The surface this nanobody covers on its target, a DUF427 domain-containing protein from Actinomycetota, is made of strands and adjoining loops, with aromatic side chains set among charged ones. All structures and binding outcomes described here come from a structure prediction model, and none has been measured in an assay.

Target sequence: MYVSSQIEIEATKRRVTVRIGNTTIAESTRAQRMTEGDLPVRHYLPSEDVMMEMLEPSETITHCPYKGDARYWNVTVEGSEFKDMVWSYSTPLEEVSAIAGLLCFYDERVSLEVGE

Starting nanobody: QVQLVESGGGLVQAGGSLRLSCAASGFTVRTYAIAWFRRAPGKEREFVAAISSRGGSTNYADSVKGRFTISRDHAKNTVSLQMNSLRPEDTAVYYCAASDFPDGYSVPDRAYDYWGQGTRVTVSA

The two are predicted to dock like this:
Amino acid sequence: MYVSSQIEIEATKRRVTVRIGNTTIAESTRAQRMTEGDLPVRHYLPSEDVMMEMLEPSETITHCPYKGDARYWNVTVEGSEFKDMVWSYSTPLEEVSAIAGLLCFYDERVSLEVGE
Amino acid sequence: QVQLVESGGGLVQAGGSLRLSCAASGFTVRTYAIAWFRRAPGKEREFVAAISSRGGSTNYADSVKGRFTISRDHAKNTVSLQMNSLRPEDTAVYYCAASDFPDGYSVPDRAYDYWGQGTRVTVSA
Repeated sequence: MYVSSQIEIEATKRRVTVRIGNTTIAESTRAQRMTEGDLPVRHYLPSEDVMMEMLEPSETITHCPYKGDARYWNVTVEGSEFKDMVWSYSTPLEEVSAIAGLLCFYDERVSLEVGE
Repeated sequence: QVQLVESGGGLVQAGGSLRLSCAASGFTVRTYAIAWFRRAPGKEREFVAAISSRGGSTNYADSVKGRFTISRDHAKNTVSLQMNSLRPEDTAVYYCAASDFPDGYSVPDRAYDYWGQGTRVTVSA
């Protein structure tokens, strides 16, 4: 009997680079890599590795029964605003506490590369 | 363009059942969070149920938990709300709402970008 999504979190030292167009908005070797059911693989990055000056807080809040409440940021690159491209769980449920305060990107709309 | 059309409302006796459907066009229901809200006469719109994008995580208002079931049909590009054990206080106009949140769903209605026009449910004593 399955009552929750299968969530696995694994720290990675691989370089994760996030771009919109030719602009790098994050680069980290300290990501937490999450797999969760049939959702896309996600990389949660420390805010210290993110170009936070390019992010503006959004009013969007979403809830996941397995992770908690997420807050969002918009990203502005070269005068174009990209709504709700970044989210974070500041007080996640204990099972996923490793991602507390880390930033995650909407991979389907940015360019995310994972290197060696 | 995104459009949502609700159907399945009507008059039903207390204790009965109805199944509401939300048909989507302009997007696939797989990639959007879909929620049902309702507005009873003289009251504010309230959250009923939601299903998250992709993964299908669900949530329900306490007042309907155990009686209502939200589900997604990818082949028909619809989201349904099965309503069982209906009570007179379930009388309301029911609205389907959608947004492409990358994760989860939202309980506050103001987070949703797209709305249907609503379908009326009347539960008689």

Residues are numbered sequentially along each chain, not by an antibody scheme. The binder's CDR3 lies along the target strand around I61, T62 and H63 and reaches the target's Y72, W87 and Y106, while CDR2 sits by target L39 and P65. Every mutation is in the binder. Each mutant is made from and compared with the reference, the best design so far, which at first is the starting nanobody.

## P102F

In CDR3, P102 rests against target Y72, W87 and Y106, and its backbone hydrogen-bonds to target R42. With P102F on the binder, predicted affinity roughly matches that of the reference, which stays in place. The binder adopts a different pose, with the phenylalanine against target T62, so the tie does not show that a larger ring fits the proline's site.

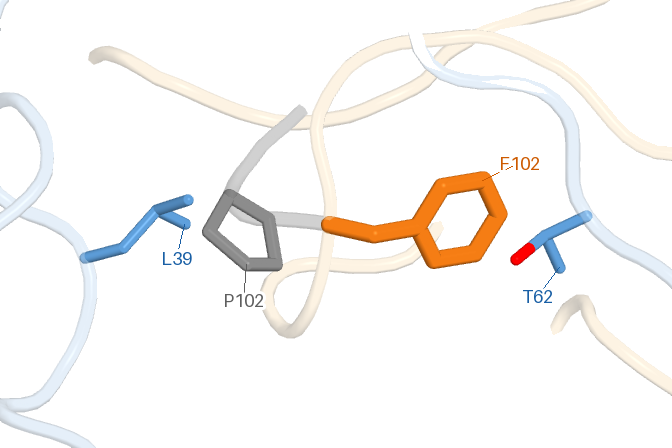
P102F near target L39 and T62, with the earlier binder laid onto the new pose; the old side chain is gray, the new one orange and target residues blue. Dashes in these pictures mark polar contacts in a single prediction; the text goes by what most predictions agree on, which may be fewer bonds.

## S106W

S106 of CDR3 hydrogen-bonds to the backbone of target I61. Predicted engagement of the target by the S106W mutant wanes. The model finds no reliable placement for it, plausibly because tryptophan removes the hydroxyl and adds bulk close to the target strand.

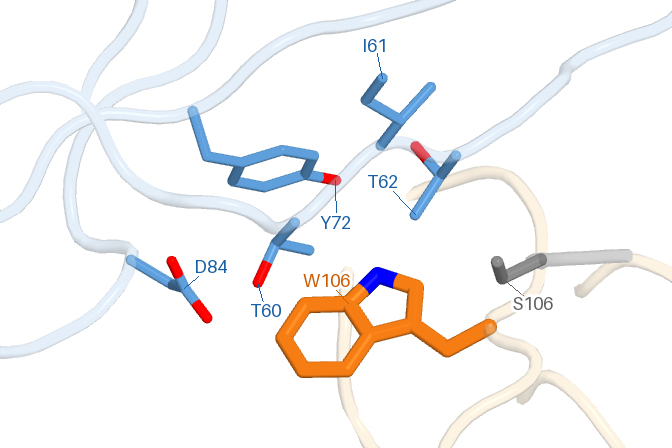
S106W with target T60, I61, T62 and Y72.

## D103A

D103 in CDR3 forms a salt bridge with target K67 and hydrogen-bonds to target Y89, though it lies near the like-charged target E36. Its backbone bonds to target T62 and Y72. The D103A mutant is predicted to bind less tightly than the reference. Its pose is uncertain, and a methyl group probably offers too little to these polar neighbours.

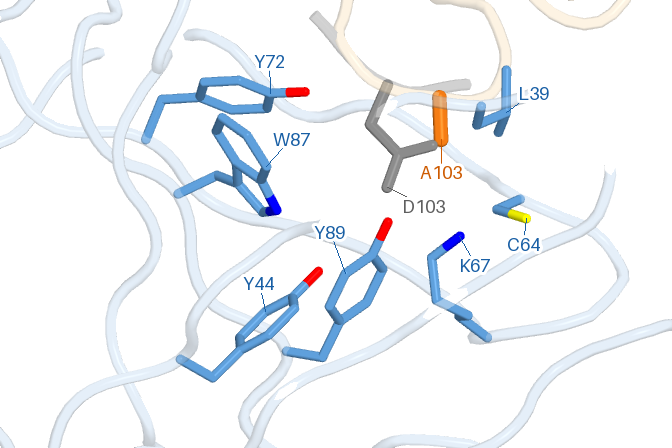
D103A among target C64, K67, Y72 and Y89.

## G104I

G104 of CDR3 only grazes target T62 and H63. What G104I produces in the model is weaker binding. No dependable pose emerges; a branched side chain may crowd the strand or forbid a backbone conformation that glycine allows.

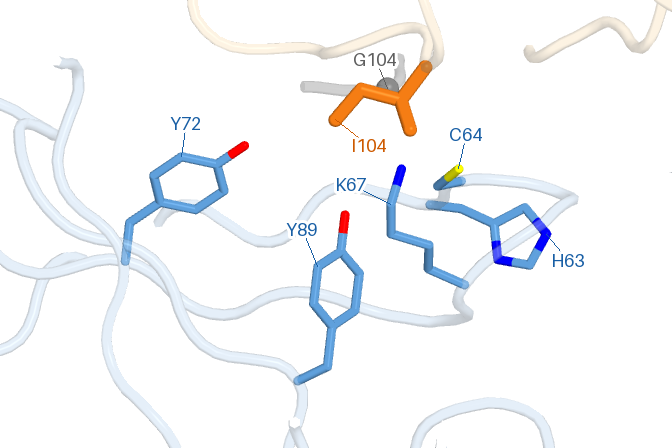
G104I beside target H63, C64, K67 and Y72.

## Y105N

Y105 in CDR3 makes a backbone-to-backbone hydrogen bond with target H63 and leans on target H63 and P65. Under Y105N, the interface is expected to become weaker. The binder is no longer placed with confidence. Asparagine could still make the backbone bond, which suggests that the tyrosine side chain matters too.

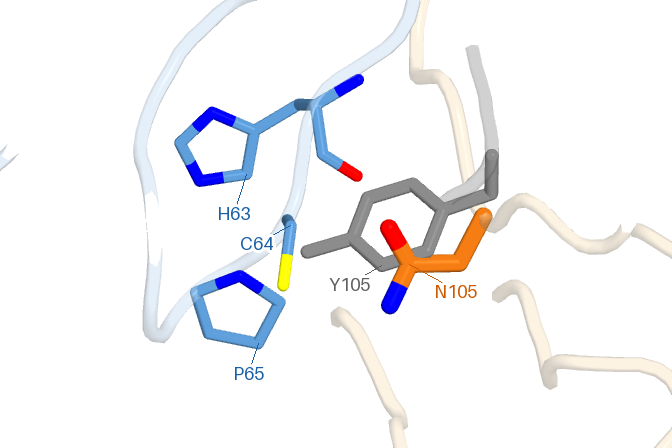
Y105N laid onto the earlier design's pose, with target H63, C64 and P65.

## Y105H

Here histidine replaces the same tyrosine, the binder's contact with target H63 and P65. The modelled complex with the Y105H mutant holds together less tightly than that with the reference. Its geometry is unresolved, but a smaller, more polar ring seems an inadequate substitute.

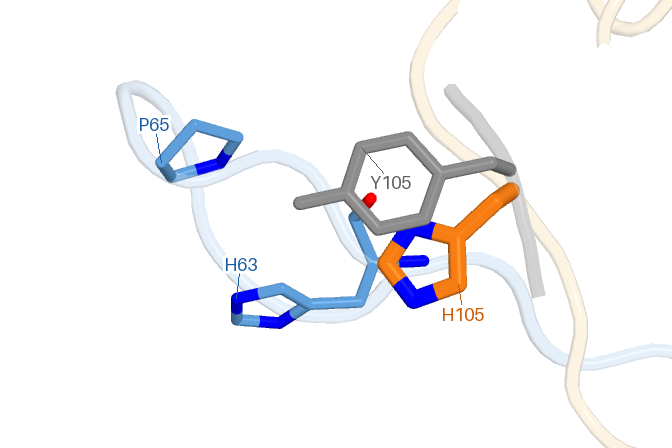
Y105H beside target H63 and P65.

## R54I/Y105Q

R54 in CDR2 touches target L39 and P40 and forms a salt bridge with target E108, while binder Y105 lies on target H63 and P65. With R54I/Y105Q, predicted affinity decreases relative to the reference. The model settles on no clear pose. The loss agrees with the earlier Y105 mutants, although the two mutations cannot be separated.

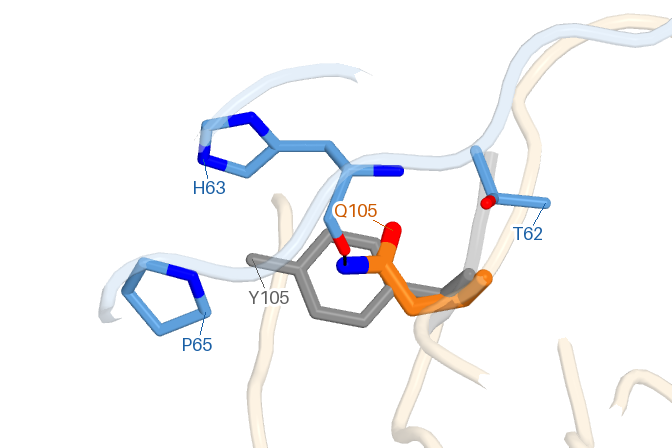
The Y105Q mutation with target T62, H63 and P65.

## A111S

A111 in CDR3 has no steady contact with the target. Predicted engagement by the A111S mutant intensifies, and it becomes the reference. The serine brushes target E59, T60 and I61. Elsewhere, binder D103 gains packing against target C64 and loses its backbone bond to target Y72. A small hydroxyl may suit this polar edge, though such light contacts do not fully explain the gain.

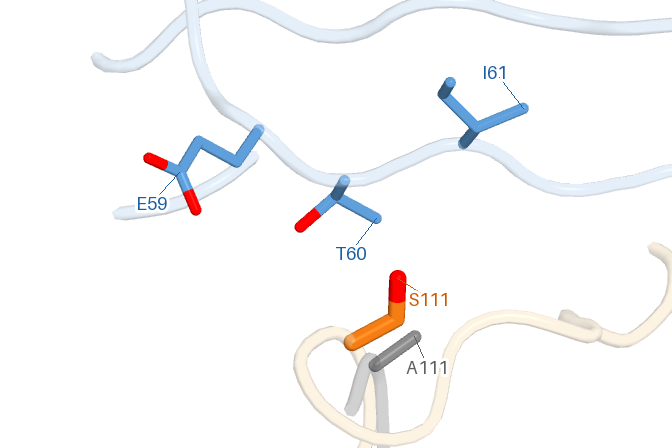
A111S next to target E59, T60 and I61.

## D103W

In the new reference, binder D103 touches target C64 and pairs with target K67, still close to target E36. The D103W mutant is computed to bind less tightly than the reference. The indole spreads over target E36, L39, C64 and Y66, and binder S111 gains a hydrogen bond to target T60. The added packing apparently does not repay the cost of a bulky, largely nonpolar group between charged residues.

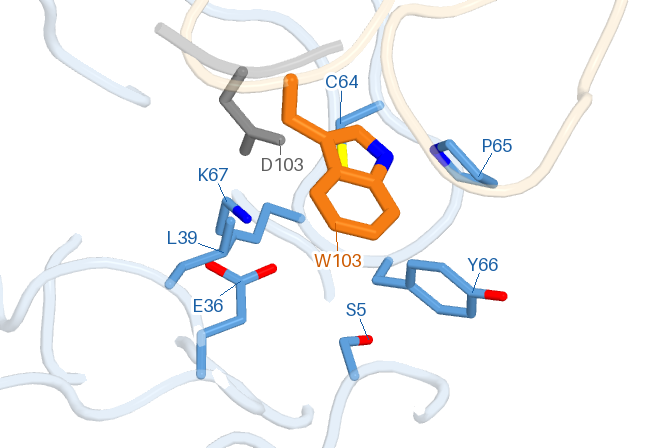
D103W among target E36, L39, C64, Y66 and K67.

## D103H

Histidine now replaces the binder aspartate that contacts target C64 and K67. What D103H produces is essentially unaltered predicted binding, and the reference keeps D103. The histidine lies against target L39 with no salt bridge, so that bridge appears dispensable. A moderately sized polar residue may offset its loss by easing repulsion from target E36.

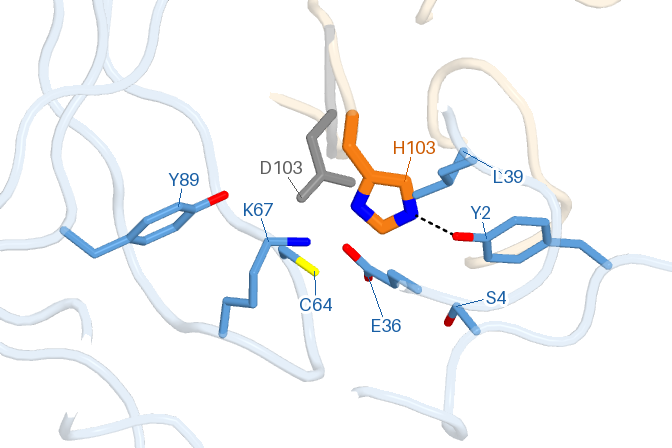
D103H among target E36, L39, C64 and K67.

## G104S

Binder G104 makes only glancing contact with target H63. Under G104S, the modelled interface becomes much weaker. No trustworthy pose remains. Since a small polar side chain is disfavored as well as isoleucine, the position probably needs glycine's minimal size or backbone freedom.

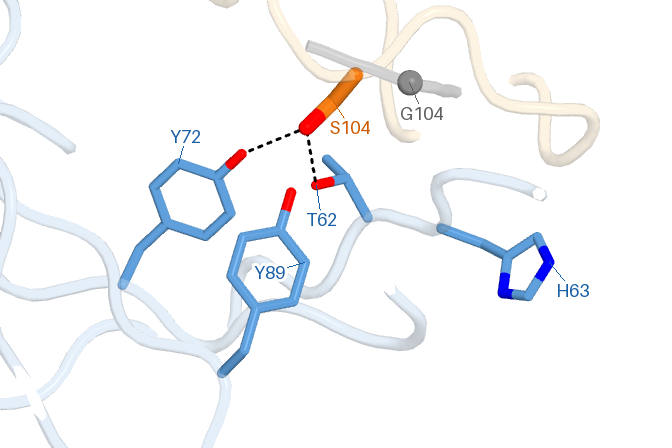
G104S with target T62, H63, Y72 and Y89.

## G55L/Y105N

G55 in CDR2 skims target Y2, and binder Y105 both packs against and hydrogen-bonds with target H63. The complex with the G55L/Y105N mutant is predicted to be far looser than that with the reference. Its arrangement is uncertain. Y105N is already unfavorable alone in the starting design, so this says little about leucine at position 55.

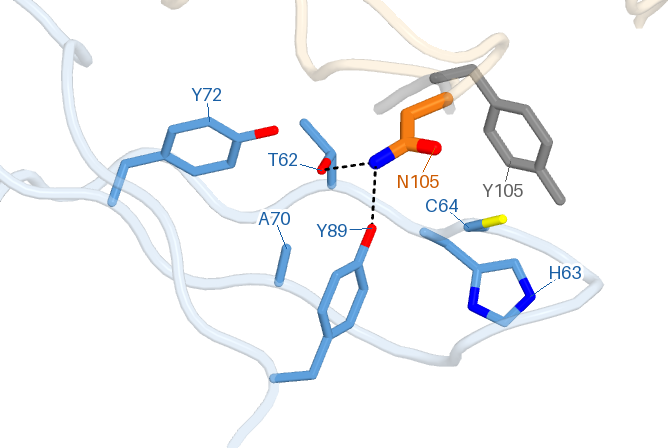
The Y105N mutation with target T62, H63, C64 and Y72.

## S106V

Binder S106 still hydrogen-bonds to the backbone of target I61. Computed engagement by the S106V mutant wanes sharply. The model cannot position it reliably. Valine is much smaller than tryptophan yet also loses, which points to the missing hydroxyl, although both could crowd the strand.

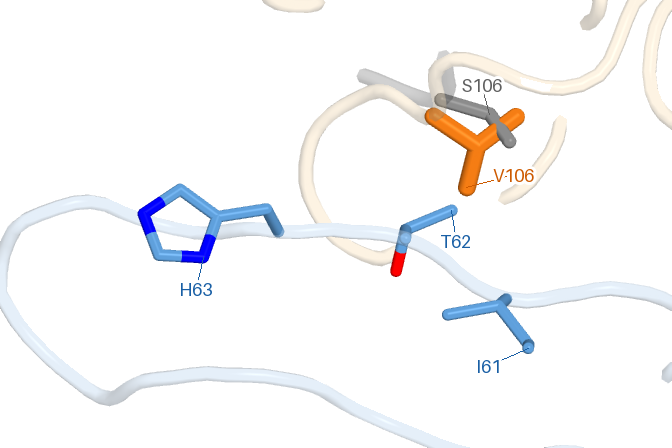
S106V laid onto the earlier design's pose, with target I61, T62 and H63.

## F101P

F101 in CDR3 lies across target T60 and T62. The F101P mutant is predicted to bind far less tightly than the reference. It has no well-defined pose. Proline removes the aromatic surface and constrains the backbone next to binder P102, and either change could unsettle the loop.

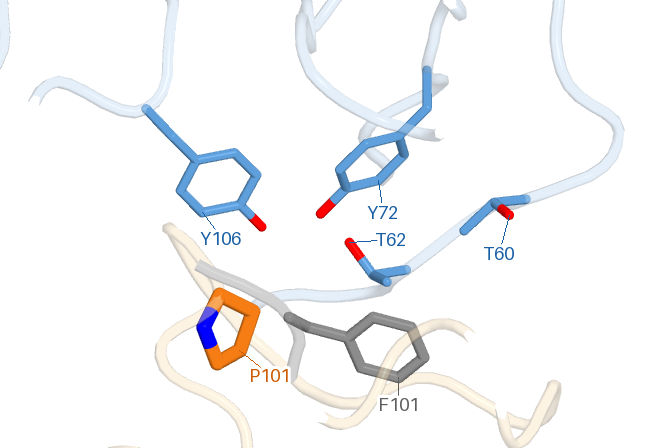
F101P with target T60, T62, Y72 and Y106.

## I34M/S57D

I34 in CDR1 makes no lasting target contact, while S57 in CDR2 touches target P65. With I34M/S57D, predicted affinity increases greatly, and both mutations join A111S in the reference. Binder D57 keeps the contact with target P65 and adds packing and a hydrogen bond with target Y66, whereas M34 still has no steady contact. A carboxylate accepting a bond from tyrosine is a plausible explanation, but neither mutation is tested alone, and methionine could act through the nanobody's own fold.

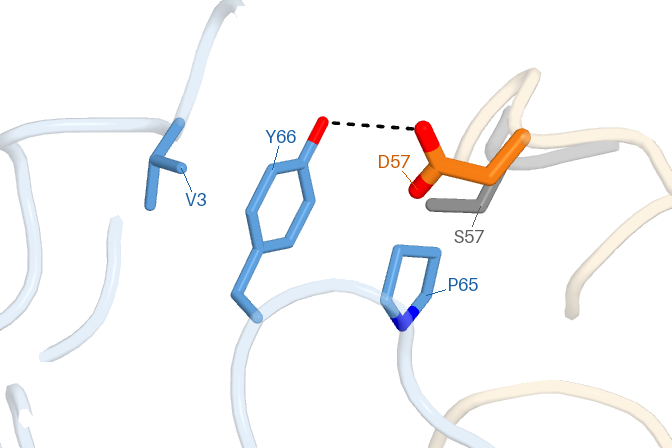
The S57D mutation with target V3, P65 and Y66.

## G104A/Y105W

Binder G104 lightly touches target H63 and C64, and binder Y105 keeps its packing and backbone bond with target H63. Under G104A/Y105W, the interface is expected to become much weaker. No convincing pose is found. Both positions are sensitive in earlier mutants, so either mutation, or both, could be responsible.

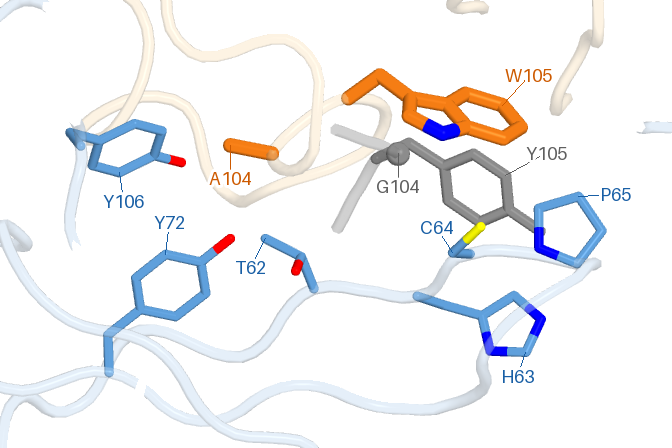
G104A/Y105W with target T62, H63, C64 and P65.

## G55R

In the current reference, G55 of CDR2 has no stable contact with the target. The modelled complex with the G55R mutant holds together more tightly, and the mutation is carried forward. The arginine forms a salt bridge with target E36 and lies against target Y66. These contacts, within reach of a long cationic side chain, appear to outweigh its closeness to the positive target K67.

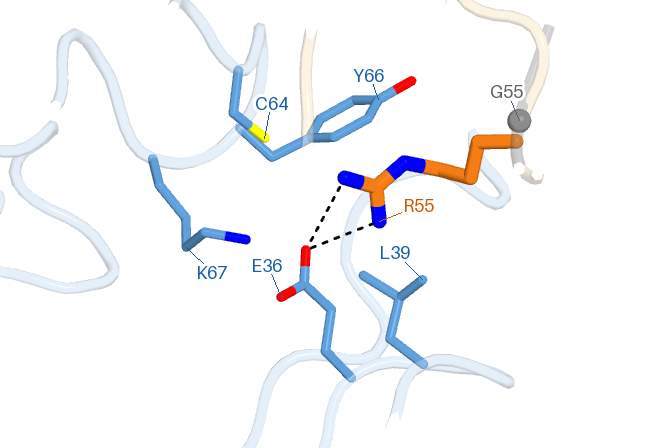
G55R among target E36, L39, Y66 and K67.

## D100F

D100 in CDR3 forms a salt bridge with target R109, and its backbone hydrogen-bonds to target Y106. What D100F produces is much weaker predicted binding. The phenylalanine keeps the backbone bond and packs against target Y106, but the salt bridge is gone. Aromatic contact seems a poor exchange for that charge pair.

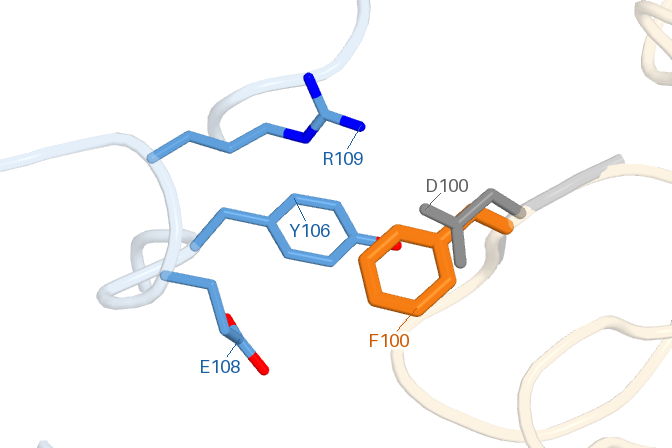
D100F with target Y106, E108 and R109.

## What the target favors

The best design overall is I34M/G55R/S57D/A111S. Its interface is modelled with confidence, and it is predicted to bind far better than the starting nanobody.

Final sequence: QVQLVESGGGLVQAGGSLRLSCAASGFTVRTYAMAWFRRAPGKEREFVAAISSRRGDTNYADSVKGRFTISRDHAKNTVSLQMNSLRPEDTAVYYCAASDFPDGYSVPDRSYDYWGQGTRVTVSA

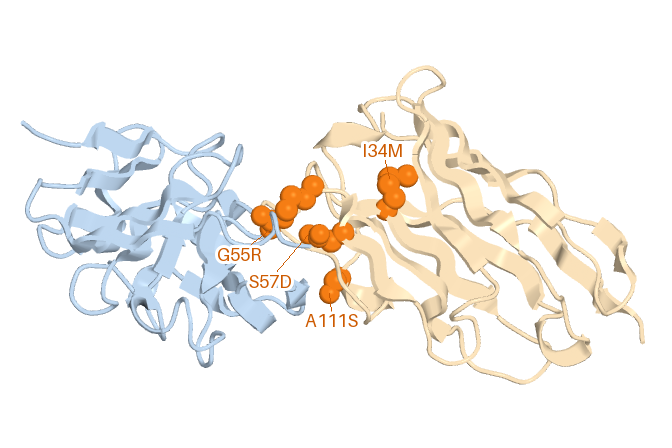
The whole final complex, with the target pale blue, the binder pale orange and the side chains that differ from the start as orange spheres.

The predictions favor a CDR3 that fits closely along target T60 to H63. On the binder, this means phenylalanine at 101 to cover the threonines, glycine at 104, tyrosine at 105 against the histidine, and serines at 106 and 111, both hydrogen-bonded to the backbone of target I61 in the final model. Binder P102 covers target Y72, W87 and Y106, although phenylalanine does about as well in another pose.

Around this core, the predictions favor complementary charges and hydrogen bonds. Binder D100 pairs with target R109, and binder R55 with target E36. Binder D57, favored together with M34, bonds to target Y66. Binder D113 also pairs with target K83, but its contribution is untested. Position 103 accepts aspartate or histidine, suggesting a preference for a polar side chain of moderate size.

The changes to avoid, by these predictions, are a side chain at binder position 104, a smaller polar residue at 105, a hydrophobic one at 106, proline at 101, alanine or tryptophan at 103, and an aromatic ring in place of the charge at 100.